Mutations in a nanobody against a phasin family protein

The target is a phasin family protein from an unclassified Hyphomicrobiales bacterium.

Target sequence: MATEPLSRAVPNEVRDFADRSVEQARKAFGSFMGVVNAAIESESPTAATSSEPAADLSRLALDFAERNVQGAFALAHDMVHATEVSQLLELQREFLETQMKALKNQLRTLERQNEDKRPEVKRP

Starting nanobody, numbered sequentially along the chain: QVQLVESGGGSVQPGGSLRLSCVVSGYTFSYYTVGWFRQVPGKGLEWVSGINLLVDNKYYADSVKGRFTISQDNAKNTVYLQMNSLKPEDTAMYYCAAGRGFRVPGGEYDYWGKGTQVTVSS

Here is the predicted structure of the unmutated complex.
């Protein structure tokens, strides 16, 4: 019925279950990463100080990896809340475009960090 | 829970500048987007600018492009909105909001601040 598009008969209970499932997985991952990050800071003083070039590179790479996984959770959230198939297709297109750009920038950042940290490369 | 506190509002003359801050408390990955909205009394909310914190993608409404700049300081859990070349029509209550999706324009925002007033007048 055109007067109740939200009612869609698409079960709100199914959407609510999917939303809770995504949120629980996200929270579990976030809690796990919290433990990982705390352990790195307590057991790896060179990684925690950011004074070591290799430690800075490793911390940056771990941060990018965590962001990429969290991006998948952000997509899942938006997909659970979509009400039409066309929205799902558009979300997937937008996410792929955004993620490809982000990955490219992350790789360039890691490459520049690695080049700047090389001890034998001198500026002319 | 995620909480947002805006600051930096005030009164300025046309052509002036202000920088709004949105300090977000809570676990860093409990939200992925931050948006700035504004509201003139008696009118609806207008989306102004937003940022996807995961990838640092920045978005602006046409009415503020070139004048406003959004940025983040991840170490301080703070999002900034630098507002330059302010006009009387920029006068509004400004709110920051945070969302759990990746979309910025047209996205859902689950957490809202209480707002900070910006007034542009002679």

Every structure and binding outcome here is a computed prediction, and none has been measured.

For the mutant carrying Tyr27→Ser, Ser30→Glu and Leu54→Glu, the predicted strength of binding shrinks sharply. In the parent, CDR1's Tyr27 rests on target Gly30 and hydrogen bonds to Glu66, Ser30 grazes target Arg26, and CDR2's Leu54 lies against target Arg67 and Gln70. The mutant cannot be placed reliably, perhaps because it gives up both the ring and the leucine. The starting design remains the parent.

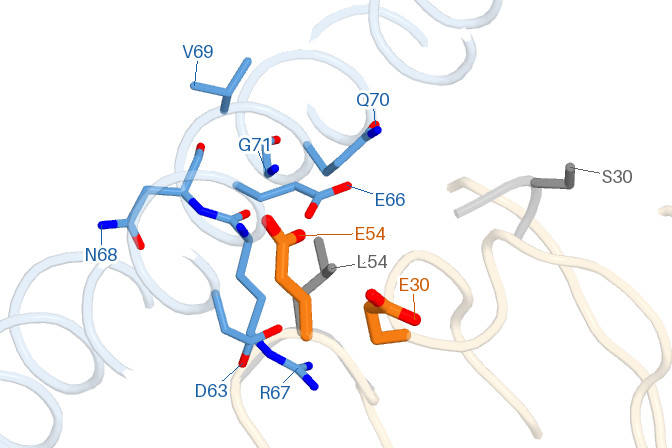
Leu54→Glu and Ser30→Glu laid onto the parent's pose near target Glu66, Arg67 and Gln70, with old side chains gray, new ones orange and target residues blue. Each close-up shows one of several predicted models, with close polar atoms joined by dashes; the text goes by what most predictions agree on, which may be fewer bonds.

With Tyr32→Lys and Val55→Leu, the nanobody is predicted to bind about as well as before. In CDR1, Lys32 trades the tyrosine's contacts with target Arg26 and Gln70 for a salt bridge to Asp78, while CDR2's Leu55 adds target Gln99. The pose shifts, costing binder Arg100 its salt bridge to target Glu23 and binder Phe102 its backbone bond to target Asp78. Gains and losses seem to cancel, and the parent stays.

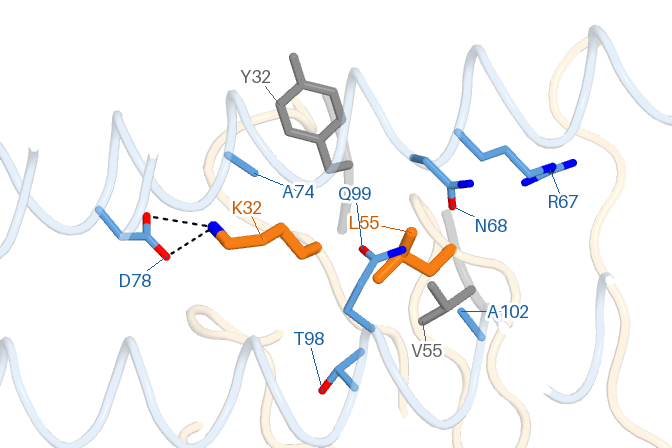
Val55→Leu and Tyr32→Lys, with target Ala74, Asp78, Thr98, Gln99 and Ala102.

Given Tyr32→His, Leu54→Trp and Arg100→Leu, predicted binding drops. Trp54 spreads from target Arg67 across to Phe95 and Ala102, but His32 only brushes target Arg26, and CDR3's Leu100 cannot pair with target Glu23. The broader contact apparently does not compensate, and the mutant is dropped.

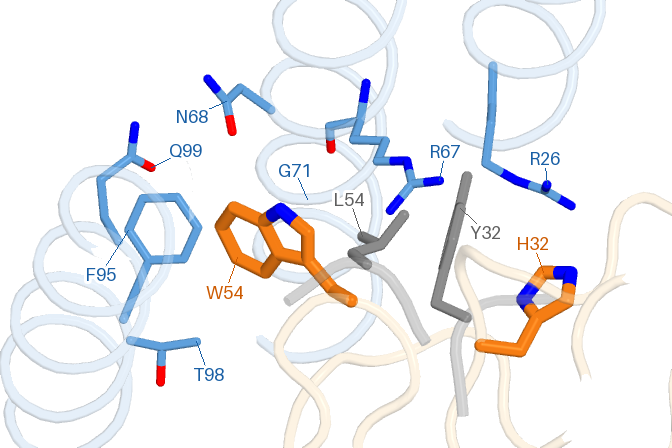
Leu54→Trp and Tyr32→His, with target Arg26, Arg67, Gly71 and Phe95.

With Tyr32→Val alone, affinity will probably increase. Valine keeps only the contact with target Ala74, giving up Arg26 and the hydrogen bond to Gln70. Elsewhere, binder Arg103 gains a salt bridge to target Glu90, and binder Val55 leaves target Thr98. A compact nonpolar group suits an alanine neighbor and may let the loops settle better. This mutant becomes the parent.

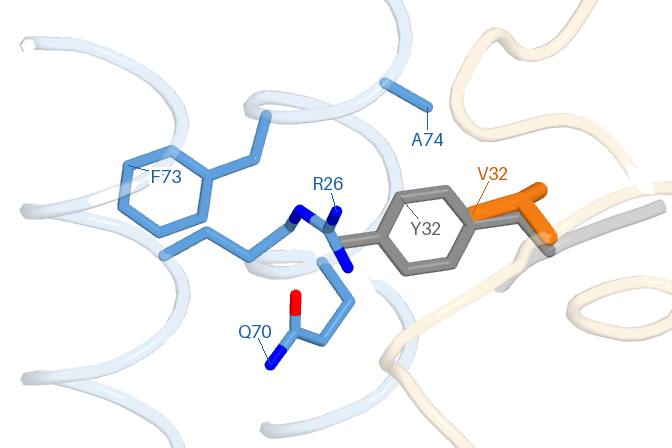
Tyr32→Val, with target Arg26, Gln70, Phe73 and Ala74.

Computationally, the mutant carrying Tyr27→His and Phe102→Tyr compares favorably with the parent. His27 leaves target Gly30 and finds no stable partner. In CDR3, Tyr102 keeps target Ala74, Phe95 and the backbone bond to Asp78, but trades Leu75, Leu91 and Glu94 for Gly71, Thr98 and Gln99. It hydrogen bonds to Gln99 and, backbone to backbone, to Ala74, while binder Arg100 loses target Glu23. A ring with a polar tip plausibly suits this partly polar site, though neither mutation is tested alone. Both are carried forward.

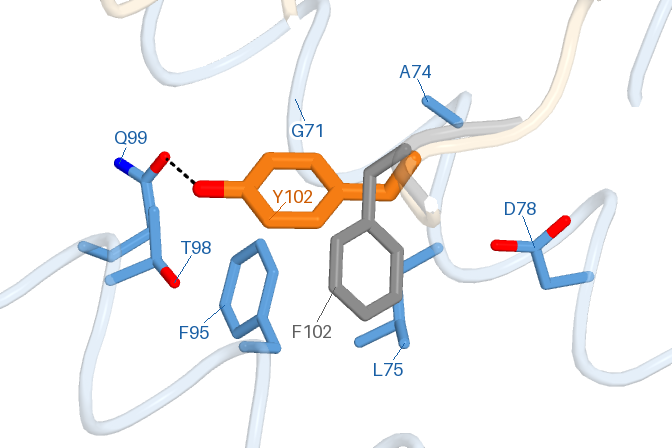
Phe102→Tyr, with target Gly71, Ala74, Asp78, Phe95, Thr98 and Gln99.

The Leu54→Trp, Tyr102→Pro mutant shows greatly reduced binding in the prediction. No dependable pose emerges. Proline lacks both tyrosine's ring and a backbone NH, so it could disrupt the network around target Ala74 and Asp78, while tryptophan may crowd target Arg67 and Gln70. Neither is kept.

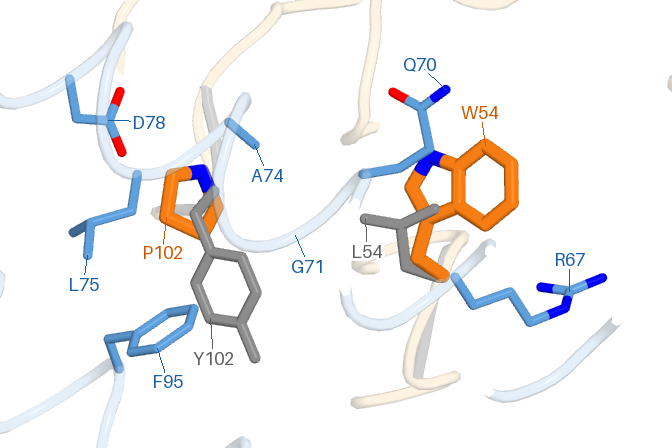
Tyr102→Pro and Leu54→Trp laid onto the parent's pose, with target Arg67, Gln70, Ala74, Asp78 and Phe95.

For Phe29→Gln, Ser30→Asn and Arg100→Ser, modelled binding strength falls steeply. CDR1's Phe29 lies across target Glu66, Arg67 and Gln70, whereas Gln29 makes only a backbone bond to target Arg26. Asn30 stays peripheral, Ser100 scarcely reaches target His77, and binder Arg103 loses its salt bridge to target Glu94. The smaller polar groups probably cover too little surface, and the parent stands.

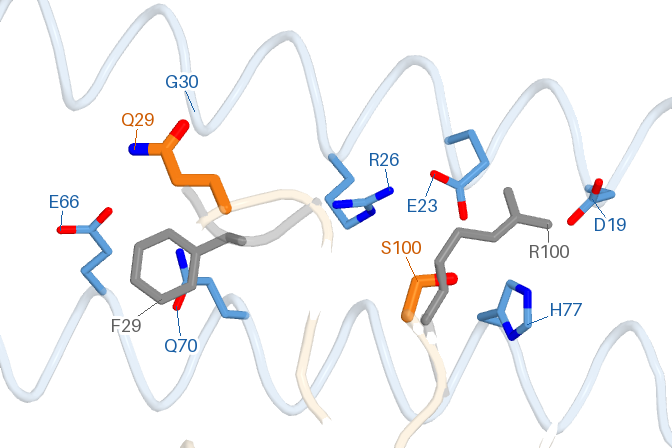
Phe29→Gln and Arg100→Ser, with target Arg26, Glu66, Gln70 and His77.

With Phe29→Leu, Leu54→Ala and Asp110→Lys, the nanobody is expected to bind worse. Leu29 and Ala54 only skim the target, and position 110 has no lasting contact either way. Binder Leu53 loses its backbone bond to target Arg67, and binder Arg103 its bridge to target Glu94. New hydrogen bonds to target Glu94 and Thr98 apparently cannot replace the lost packing, so the mutant is set aside.

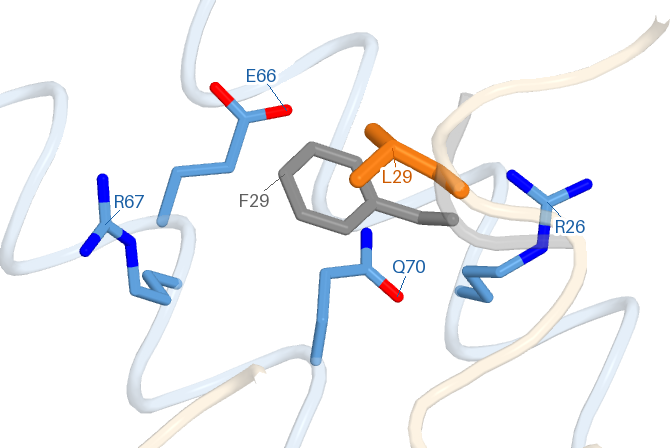
Phe29→Leu, with target Arg26, Glu66, Arg67 and Gln70.

Given Asn57→Met, Pro105→Arg and Glu108→Arg, predicted binding rises. Where CDR2's Asn57 hardly meets target Thr98, the longer, nonpolar methionine lies along Thr98, Lys101 and Ala102. In CDR3, position 105 still has no regular partner, and Arg108 meets target His81 as the glutamate does. Methionine offers the most visible explanation, but added positive charge near an acidic patch could also help. All three pass into the new parent.

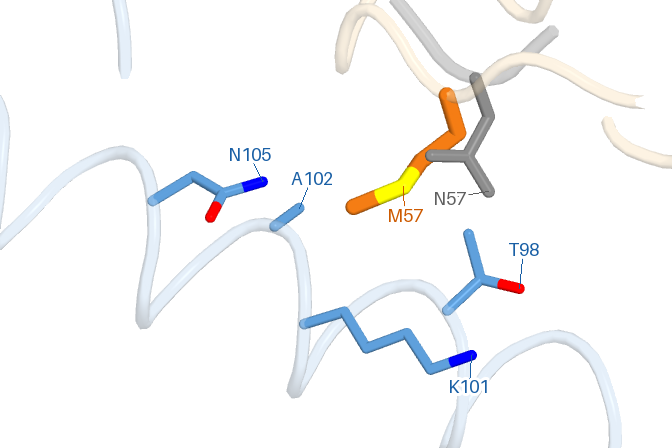
Asn57→Met, with target Thr98, Lys101, Ala102 and Asn105.

With Val55→Ser and Tyr102→Leu, affinity will probably decrease a great deal. Ser55 moves from target Ala102 to Thr98 and Lys101. Leu102 keeps target Ala74, Phe95 and the backbone bond to Asp78, but loses the hydrogen bonds to Ala74 and Gln99. Binder Phe29 and Leu53 also let go of target Arg67, suggesting that nonpolar contact at 102 is not enough to hold the arrangement. The parent is retained.

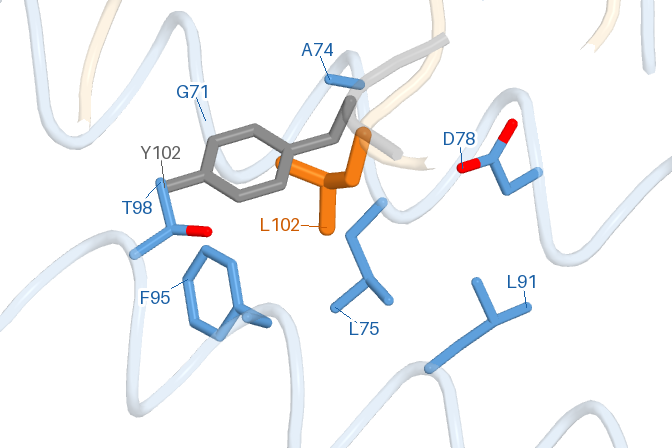
Tyr102→Leu, with target Ala74, Leu75, Asp78, Phe95 and Thr98.

Computationally, Leu54→Tyr compares unfavorably with the parent. The ring keeps target Gln70 but exchanges Arg67 for Gly71, and neighboring binder Leu53 loses its backbone bond to Arg67. Leucine's shape seems better at holding CDR2 against this helix, and it stays.

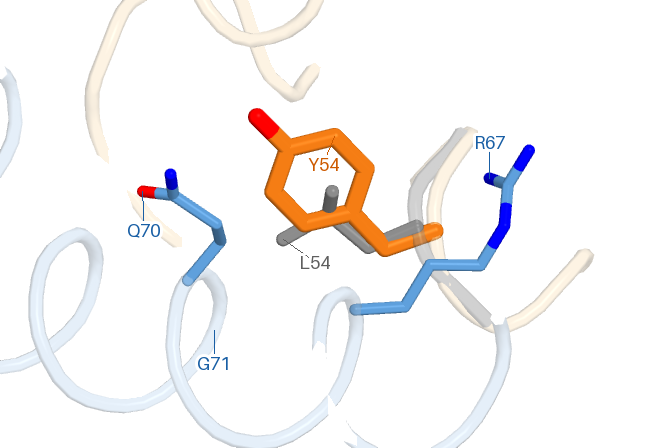
Leu54→Tyr, with target Arg67, Gln70 and Gly71.

The Tyr102→His, Arg103→Phe, Arg108→His mutant shows much weaker predicted binding. His102 bonds to the backbone of target Gly71 but misses Gln99, and His108 adds target His77. Phe103 still lies beside target Glu90 and Glu94 but cannot form arginine's salt bridges, a likely cost. CDR2 also slips from target Arg67, and the mutant is discarded.

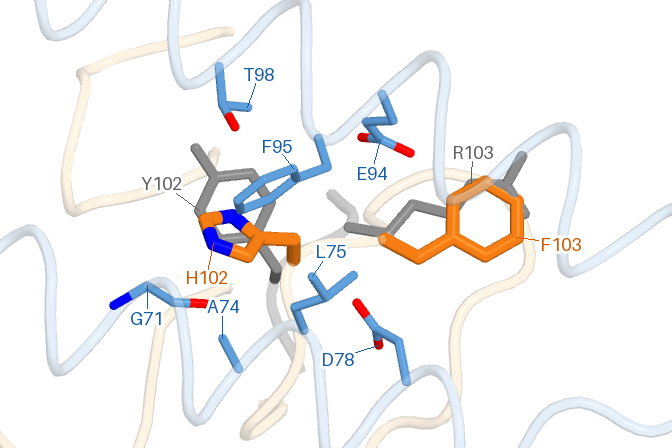
Tyr102→His and Arg103→Phe, with target Gly71, Ala74, Asp78, Glu94 and Phe95.

For Ser30→Trp and Gly101→Lys, the computed strength of binding shrinks drastically. In the parent, Ser30 only grazes target Arg26, and CDR3's Gly101 sits lightly against target Ala74, His77 and Asp78. The mutant has no trustworthy pose, so contacts cannot explain the result, although either larger side chain may lack room. The parent is unchanged.

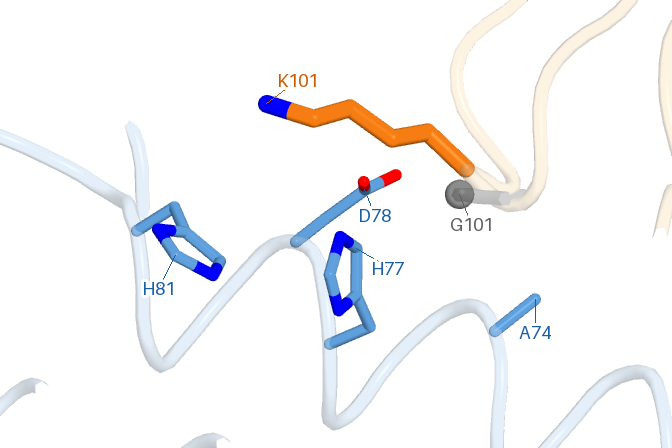
Gly101→Lys, with target Ala74, His77, Asp78 and His81.

With Arg100→His, the nanobody is predicted to bind worse. Both residues lie against target His77, so the contacts do not account for the difference. Arginine's charge or reach may matter, and it is kept.

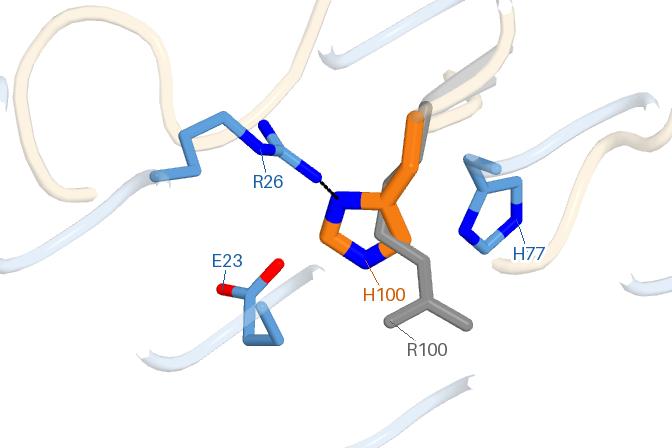
Arg100→His, with target Glu23, Arg26 and His77.

Given Gly101→Val and Arg103→Ile, modelled binding drops sharply. Val101 presses against target Asp78, and binder Tyr102 loses its backbone bond to target Ala74. Ile103 keeps target Leu91 but forfeits the salt bridges to Glu90 and Glu94. Crowding and lost charge pairing could both contribute, and the parent stays.

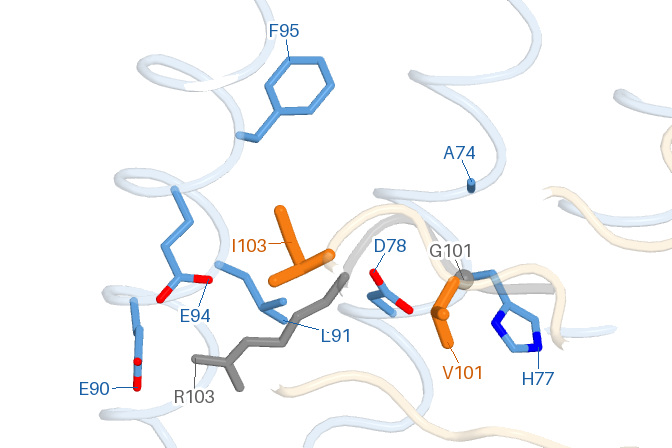
Arg103→Ile and Gly101→Val, with target Ala74, Asp78, Glu90, Leu91 and Glu94.

With Phe29→Leu and Leu54→Lys, affinity will probably decrease. Lys54 preserves the contacts with target Arg67 and Gln70, but Leu29 merely brushes target Arg26, losing the backbone bond there and the ring's spread over Glu66, Arg67 and Gln70. That loss may be responsible, though a lysine beside Arg67 could also be repelled. Neither mutation is adopted.

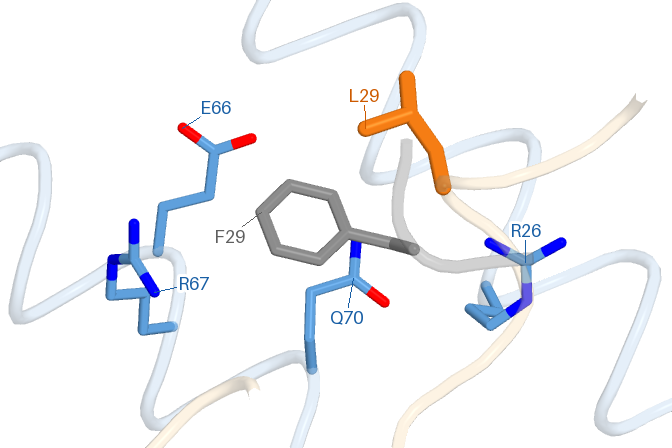
Phe29→Leu, with target Arg26, Glu66, Arg67 and Gln70.

The best design combines Tyr27→His, Tyr32→Val, Asn57→Met, Phe102→Tyr, Pro105→Arg and Glu108→Arg. It is predicted to bind far better than the start, with a confidently modelled interface.

Final sequence: QVQLVESGGGSVQPGGSLRLSCVVSGHTFSYVTVGWFRQVPGKGLEWVSGINLLVDMKYYADSVKGRFTISQDNAKNTVYLQMNSLKPEDTAMYYCAAGRGYRVRGGRYDYWGKGTQVTVSS

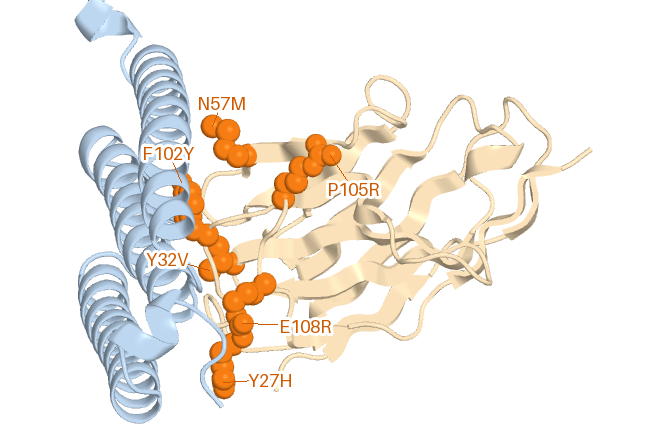
The final complex, with the target pale blue, the nanobody pale orange and the side chains that differ from the start as orange spheres.

The predictions favor a binder that lays all three loops across the target's helices. In CDR3, they favor tyrosine at 102, seated between target Ala74 and Phe95 and bonded to Gln99, and arginine at 103, paired with target Glu90 and Glu94. The backbone of both residues bonds to target Asp78. Arginine also outperforms histidine at 100, beside target His77.

In CDR1 and CDR2, they favor phenylalanine at 29 and leucine at 54 against target Arg67 and Gln70, with binder Leu53's backbone bond to Arg67 intact. Compact valine suits position 32, beside target Ala74, and methionine at 57 appears to suit target Thr98, Lys101 and Ala102.

They argue against a smaller side chain at 29, a bulky ring at 54, anything larger than glycine at 101, a nonaromatic residue at 102 and loss of charge at 103. Only the preferences at 32, 54 and 100 have support from single mutations, so the rest remain inferences from changes made together.